# Mutating a nanobody against the RelE toxin

The target was RelE, an addiction module toxin from Actinomycetes, and the sequence used may represent only one domain of it. The binding site combined a helical surface, bearing both hydrophobic and charged side chains, with loops near the two ends of the chain.

Target sequence: MVTRKLKPAKVLQLARKAAREHGASIEEDPARGKGSHRLFHVRDRETGDHLASFTLTGHQRELSWMVLRSIETQLASIFGEKWMEEK

Starting nanobody (VHH, 119 residues): QVKLQESGGGLVQPGGSLRLSCASSVPITSFDALGWYRQAPGKQRELVAGIEGSGRTHYADSVKGRFTISRDDAKNTVFLQMNSLTTEDTAVYYCNADLERGGRRIDYWGQGTQVTVSS

Computed backbone of the complex, before any changes:
């Protein structure tokens, strides 16, 4: 698994998979999305509590390594370390 | 054996400045990216600033314009210049170095240096 070459759609796919595995859900906030930026919220599935938010660009190009590391780090407490790596 | 050692942390008043250093036991040109992360008590670890082998830099929005990451390849050292500090910048700051080898990501962490911004 090479996390350095992920596109926004793949990141979202991995996040939704990790959310399912950890009793969480991901919903997009279309009211706050603008142009190429999309906002997502991670919520506890049972309680509905907001756990985190993150943004992804709407483009289809590979994200920079630092953007990927930032998202991975931001959600690690919910999804575990290195959750962007498929097993 | 790769080792990263942070230094330069301490107590500083709001509005003050600090410069953190991260010394590497190996050439920092051997890494694809280097970065500074921070973790405050009760909060998640966050990426503060990063610099790629290309020289491209990245910053968290909360520090953009106030913090500057830089590197000195001859000294095998990465720096974080922190200006206009606020109490919200209080955290342990960690150096991280990252490389891709054989399709796998390998990273190394320092032990951290405490930054405390308090009046």
């Amino acid at each position: 698994m090479v996390t350095r070459k992920l596109k926004p759609a793949k990141v979202l796919q991995l996040a939704r998979k990790a959310a399912r595995e950890h009793g969480a859900s991901i919903e997009e906030d279309p009211a706050r999305g603008k142009g190429s930026h999309r906002l997502f919220h991670v919520r506890d599935r049972e309680t509905g509590d907001h756990l985190a938010s993150f943004t992804l660009t709407g483009h289809q190009r590979e994200l920079s390594w630092m953007v990927l590391r930032s998202i991975e780090t931001q959600l690690a407490s919910i999804f575990g370390e290195k959750w962007m790596e498929e097993k | 054996q790769v080792k990263l050692q942070e230094s330069g942390g301490g107590l500083v008043q709001p509005g003050g400045s600090l410069r953190l250093s991260c010394a590497s036991s190996v050439p920092i040109t051997s890494f694809d990216a280097l970065g500074w992360y921070r973790q405050a008590p009760g909060k998640q670890r966050e990426l503060v600033a990063g610099i790629e082998g290309s020289g491209r830099t990245h910053y968290a929005d909360s520090v953009k314009g106030r913090f500057t990451i830089s590197r000195d390849d001859a000294k095998n050292t990465v720096f974080l210049q922190m200006n206009s500090l606020t109490t919200e910048d209080t955290a342990v700051y960690y150096c991280n170095a990252d490389l891709e080898r054989g399709g796998r990501r390998i990273d190394y962490w320092g032990q951290g240096t405490q930054v405390t911004v308090s009046s």

Residues are numbered sequentially along each chain, without an antibody numbering scheme. All structures and effects on binding described here were computed, and none was measured experimentally.

In the starting model, the nanobody's framework residues Y37, Q44, R45 and L47 lay along the target's helical surface. Its CDR loops reached the target's R4, W65, M66 and R69, among others. Each candidate was made from the running best and compared with it, beginning with this design.

## Candidate 1: G103->S

G103->S in CDR3 was predicted to bring no change from the running best. Glycine had only grazed the target's M1 and V2, and serine found no steady partner. The binder's R105 also lost its salt bridge to target E85, apparently at little cost. The starting design was retained.

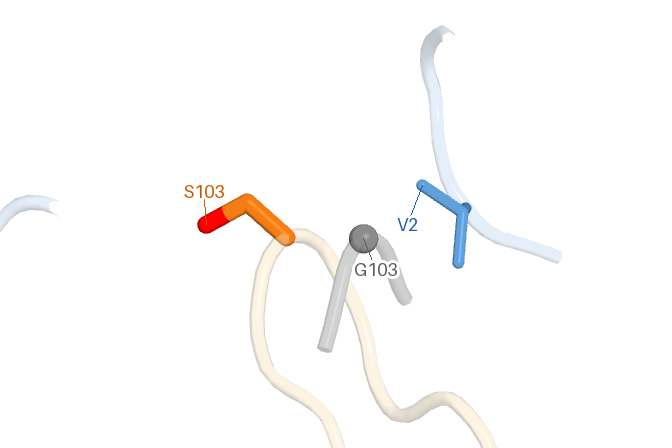
G103->S near target V2, with the old side chain in gray, the new one in orange and target residues in blue. Dashes in these pictures mark polar contacts in a single prediction; the text counts only contacts that most of the models share.

## Candidate 2: E52->D

Variant E52->D was modelled as affinity-preserving. This CDR2 glutamate had brushed the target's W65 and M66, while aspartate, with the same charge and one carbon fewer, brushed only M66. In this background there seemed to be little contact to lose. The mutation was not kept.

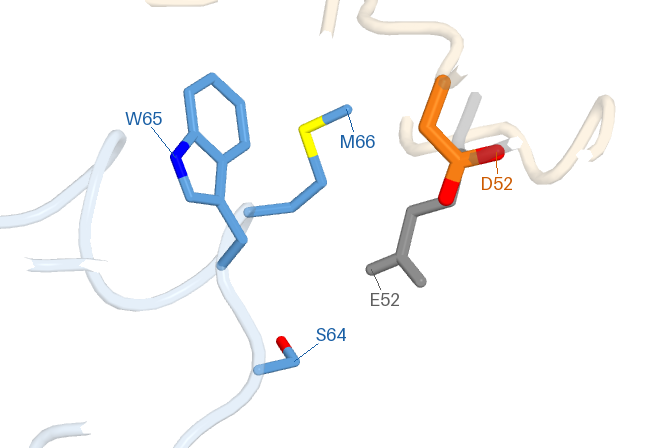
E52->D with target S64, W65 and M66.

## Candidate 3: A33->P

With A33->P in CDR1, predicted binding held steady. Alanine had made slight contact with the target's W65, and proline rested against it more fully. A proline ring is a natural partner for an aromatic side chain, but the closer fit brought no clear benefit and was not adopted.

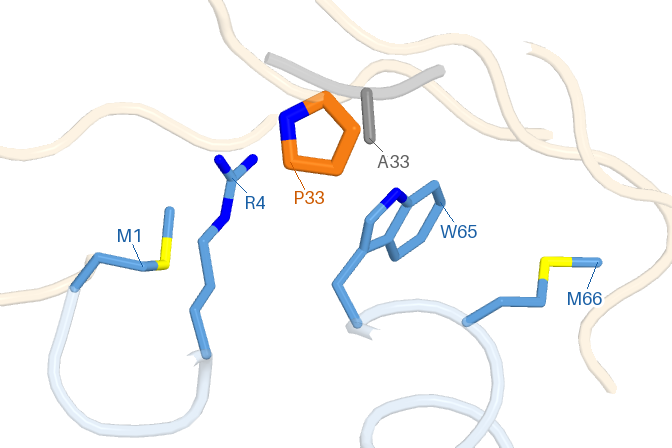
A33->P with target M1, R4, W65 and M66.

## Candidate 4: R105->Q

R105->Q was a predicted regression from the running best. This CDR3 arginine had formed salt bridges with the target's E72 and E85 and leaned against K82, despite the nearby positive charges of target R69 and K82. With glutamine, the binder could not be placed reliably. The charge and reach of arginine probably outweighed the repulsion, and R105 stayed.

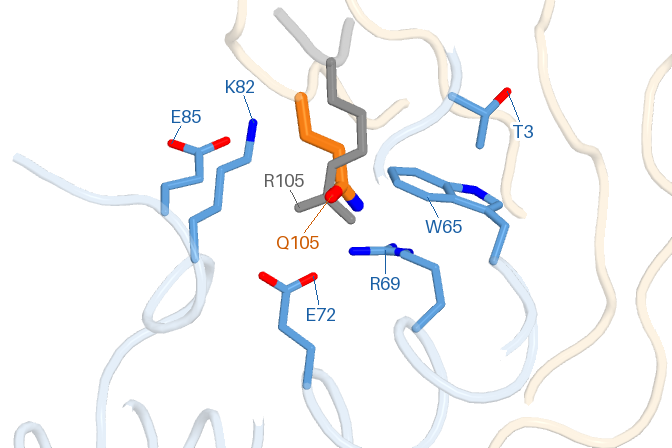
R105->Q with target T3, W65, R69, E72, K82 and E85.

## Candidate 5: L99->D

Variant L99->D came out as neutral for predicted affinity. The CDR3 leucine had skimmed the target's R4. Aspartate could in principle pair with that arginine, but it made no steady target contact, and the binder's R45 lost its salt bridge to target E81. The running best was unchanged.

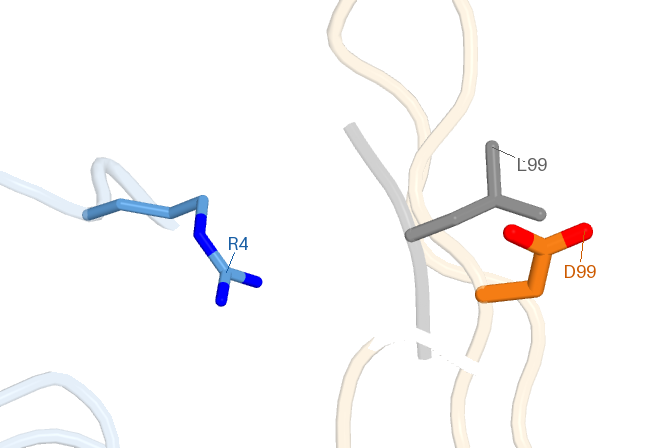
L99->D near target R4.

## Candidate 6: D107->G

Predicted binding worsened with D107->G. The CDR3 aspartate had formed a salt bridge with the target's R69, and the glycine variant gave no trustworthy binding arrangement. Glycine both removes the charge and loosens the backbone, so either effect could have been responsible. D107 was retained.

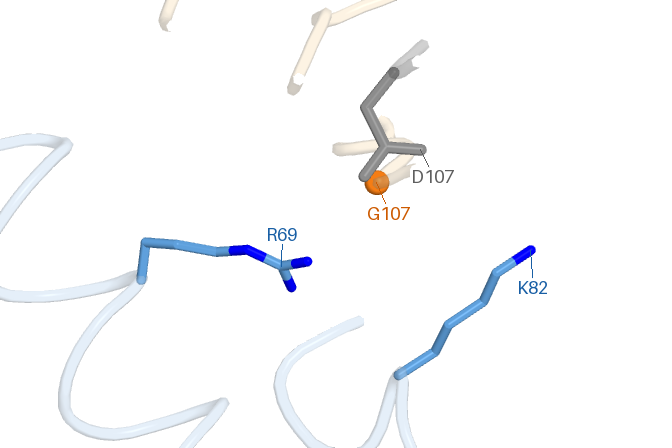
D107->G with target R69 and K82.

## Candidate 7: L34->F

L34->F in CDR1 was a predicted improvement on the running best. Leucine had no steady target contact, and phenylalanine only just reached the target's W65. Elsewhere, the binder's L47 settled against target R69, while Y37 lost its hydrogen bond to R69, D107 its salt bridge to R69, and R105 its salt bridge to target E85.

These contacts do not readily explain the gain, which may have come from a shift in how the nanobody sat. They do suggest that the particular pairing of D107 with R69 was dispensable. L34->F was carried forward.

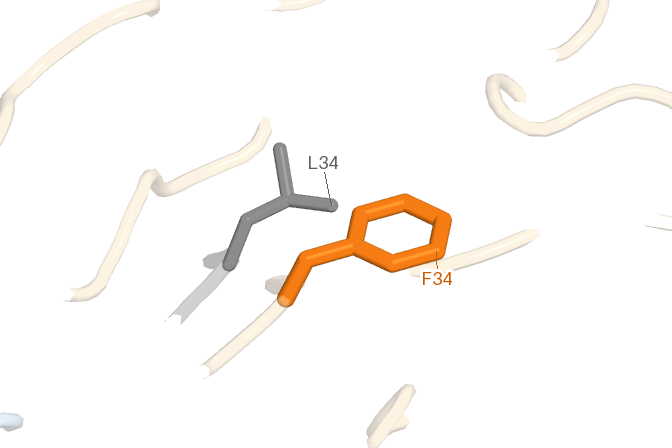
L34->F, with no target residue close enough to be drawn.

## Candidate 8: E52->D

Variant E52->D, now made alongside F34, was modelled as affinity-lowering. Glutamate had lightly touched the target's W65, whereas aspartate had no steady contact. The binder's L47 and H58 also came away from W65, although L47 gained contact with target S70, and Y37 and N96 gained hydrogen bonds to target R69.

The shorter side chain may have supported the fit around W65 less well in this background. A mutation that is neutral in one design need not be neutral in the next, and E52 was kept.

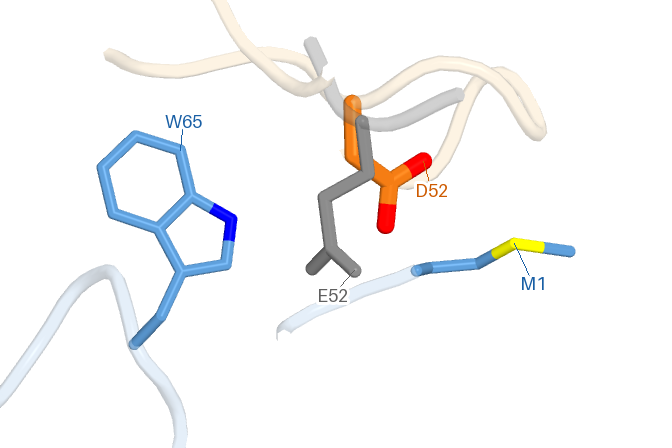
E52->D with target M1 and W65.

## Candidate 9: A33->S

Predicted binding stayed level with A33->S. Alanine had by now been lying against the target's W65, and serine hydrogen-bonded to it instead. The binder's Y37 gained a hydrogen bond to target R69, L47 met target S70 and E52 met target M66. However, L47 lost contact with W65 and R69, and H58 with W65. Gains and losses may have cancelled, and alanine remained.

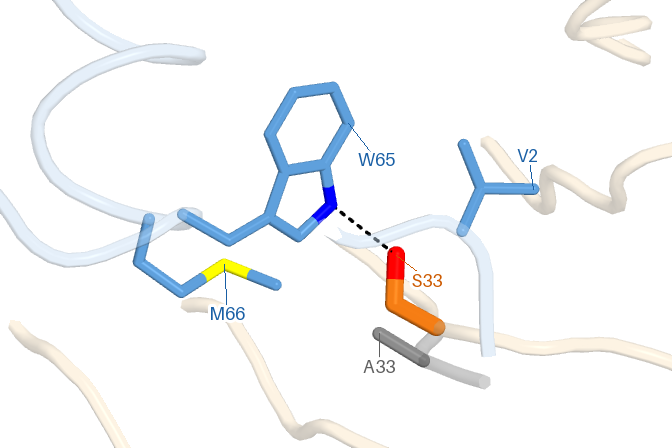
A33->S with target V2, W65 and M66.

## Candidate 10: Y59->F

Y59->F in CDR2 was predicted to improve on the running best. The mutation removed a hydroxyl group and preserved the aromatic ring. Both residues made only glancing contact with the target's M66, so the contacts leave the gain unexplained. The running best became L34->F + Y59->F.

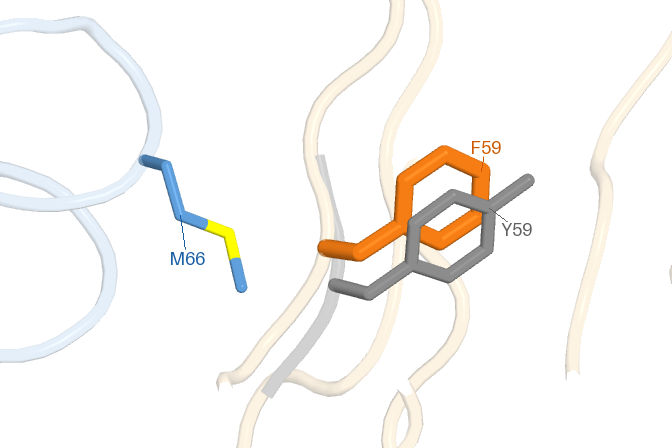
Y59->F near target M66.

## Candidate 11: D98->E

Variant D98->E was modelled as strongly affinity-enhancing. In the starting design, this CDR3 aspartate had paired with the target's R4 and hydrogen-bonded to W65, but in the running best it only grazed target W65 and R69. Glutamate lay against both, forming a hydrogen bond to W65 and a salt bridge with R69.

The extra carbon probably brought the carboxylate within reach of these partners while adding nonpolar surface. The running best became L34->F + Y59->F + D98->E.

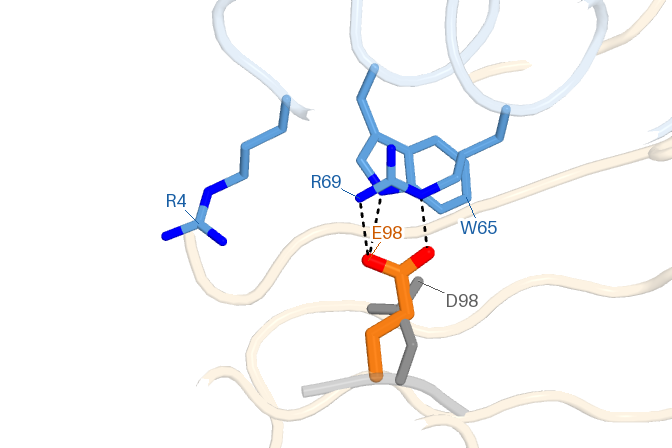
D98->E with target R4, W65 and R69.

## Candidate 12: H58->M

With H58->M in CDR2, predicted binding declined. Histidine and methionine both sat against the target's W65 and M66, so no lost contact accounts for the result. The flat, rigid ring may have fitted that surface better than a flexible chain. H58 was retained.

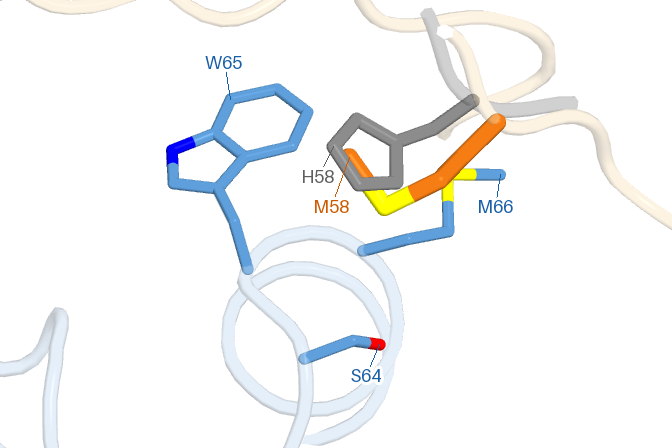
H58->M with target S64, W65 and M66.

## Candidate 13: E100->W

E100->W in CDR3 made no predicted difference from the running best. Glutamate had rested on the target's V2, while tryptophan lay against target T3 and R4. The large ring seemed merely to trade one contact near the N-terminus for another, and it was not adopted.

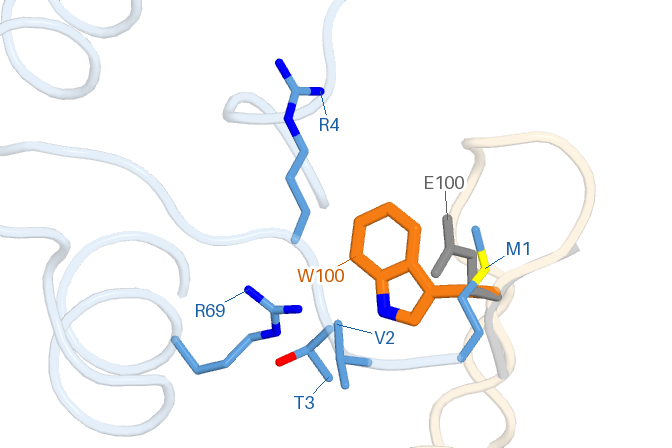
E100->W with target M1, V2, T3, R4 and R69.

## Candidate 14: E52->M

Variant E52->M was expected to preserve affinity. Glutamate had by this stage settled against the target's W65, and methionine did the same. The binder's D32 gained contact with target V2, R45 exchanged packing for a hydrogen bond at target T73, and R105 lost a backbone hydrogen bond to target E85.

Together with the aspartate results, this suggested that once F34 was present, length mattered more than charge at position 52. The running best kept glutamate.

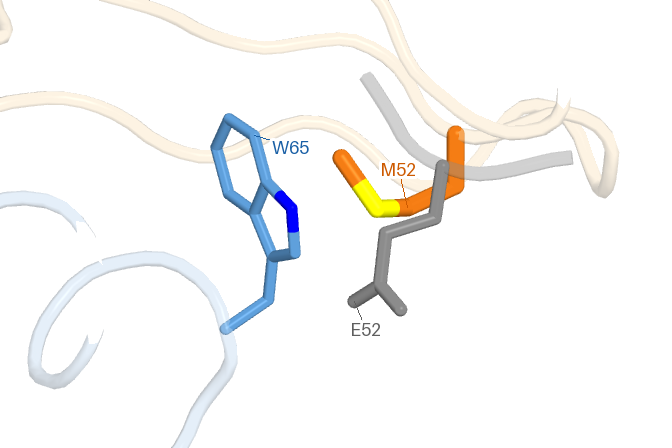
E52->M beside target W65.

## Candidate 15: I106->V

Predicted binding was much the same with I106->V in CDR3. Isoleucine and the smaller valine both sat at the edge of the target's K82, so the missing carbon probably contributed little. The binder's E98 lost its close packing with target R69 without an evident penalty. The mutation was set aside.

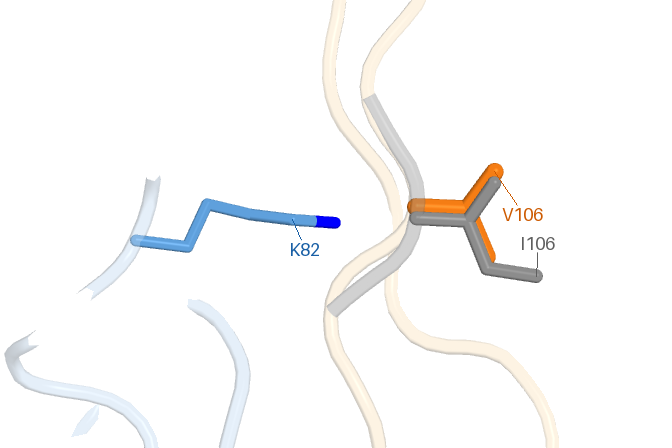
I106->V near target K82.

## Candidate 16: E98->V

E98->V was a large predicted regression from the running best. Glutamate had nestled against the target's W65 and R69, hydrogen-bonding to the first and pairing with the charge of the second. With valine, no convincing complex emerged. A short, branched hydrocarbon can make neither polar interaction, which supported the inference that this position needed both reach and an acidic tip. E98 stayed.

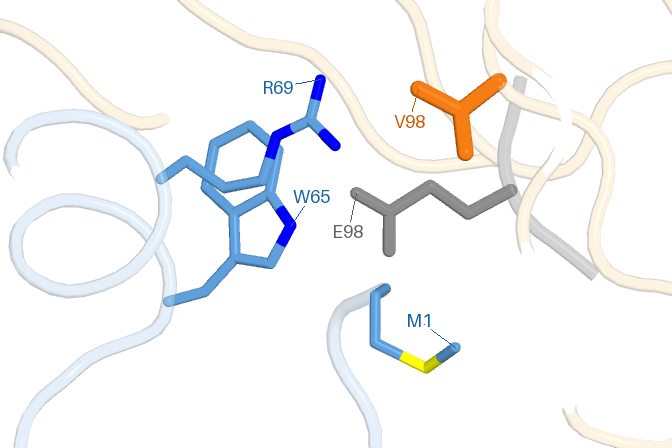
E98->V with target M1, W65 and R69.

## Candidate 17: G103->F

Variant G103->F left modelled affinity about where it was. Glycine had brushed the target's M1, and phenylalanine formed a backbone-to-backbone hydrogen bond with it, an interaction that does not involve the ring. As with serine, adding a side chain here offered no clear advantage, and glycine remained.

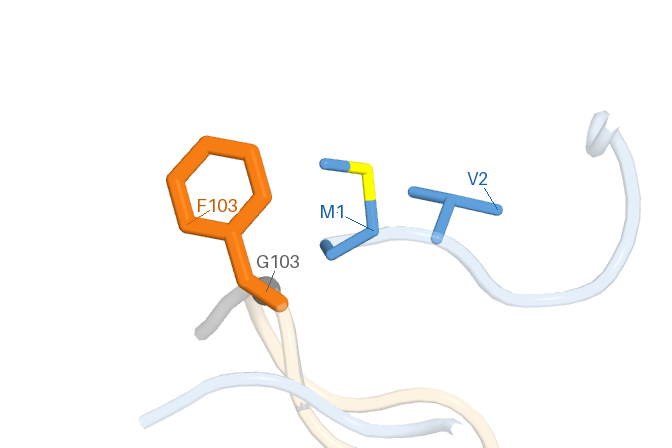
G103->F with target M1 and V2.

## Candidate 18: F34->I

With F34->I, predicted binding held steady. Both residues made only marginal contact with the target's W65, and the binder's E98 lost its close packing with target R69. An aromatic ring therefore seemed unnecessary at position 34 in this background, even though phenylalanine had earlier outperformed leucine. F34 was retained.

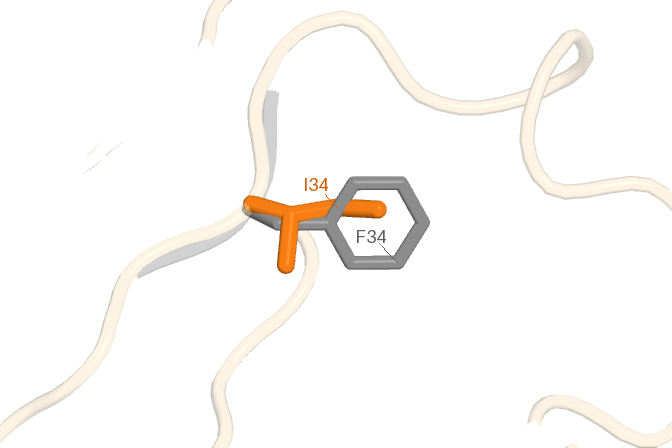
F34->I, with no target residue near enough to be drawn.

## The final design

The best design overall was L34->F + Y59->F + D98->E. It was predicted to bind far better than the starting nanobody, and its interface was modelled with confidence.

Final sequence: QVKLQESGGGLVQPGGSLRLSCASSVPITSFDAFGWYRQAPGKQRELVAGIEGSGRTHFADSVKGRFTISRDDAKNTVFLQMNSLTTEDTAVYYCNAELERGGRRIDYWGQGTQVTVSS

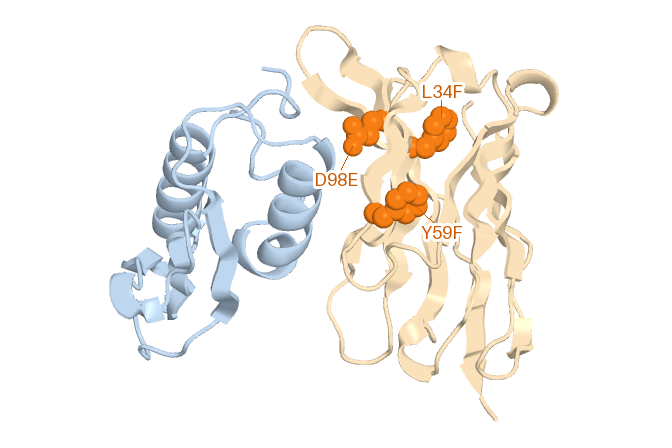
The whole final complex, with the target in pale blue, the binder in pale orange and the side chains that differ from the start as orange spheres.

## What this target wants from a binder

The predictions favored an interface centered on the target's W65 and R69. The clearest preference was for glutamate at binder position 98, long enough to hydrogen-bond to W65 and form a salt bridge with R69. The binder's A33, L47, E52 and H58 also surrounded W65, with L47 and H58 covering target M66. Histidine was preferred to methionine at 58, and either glutamate or methionine served at 52.

Among the other charged CDR3 residues, the models favored arginine at 105, paired with target E72, and aspartate at 107, which ended up paired with target K82. The framework completed the interface, with Y37 and R45 against target T73, Q44 hydrogen-bonded to target S77, and R45 paired with target E81. Those framework positions were never mutated, so their preferences remained untested.

Phenylalanine was favored over the starting residues at binder positions 34 and 59 despite little direct contact, and isoleucine did about as well at 34. The substitutions tried at 33, 99, 100, 103 and 106 made little difference, even when they added contacts. The predictions argued against shortening or neutralizing the acid at 98, removing the charged side chains at 105 or 107, putting methionine at 58, or shortening E52 once F34 was in place.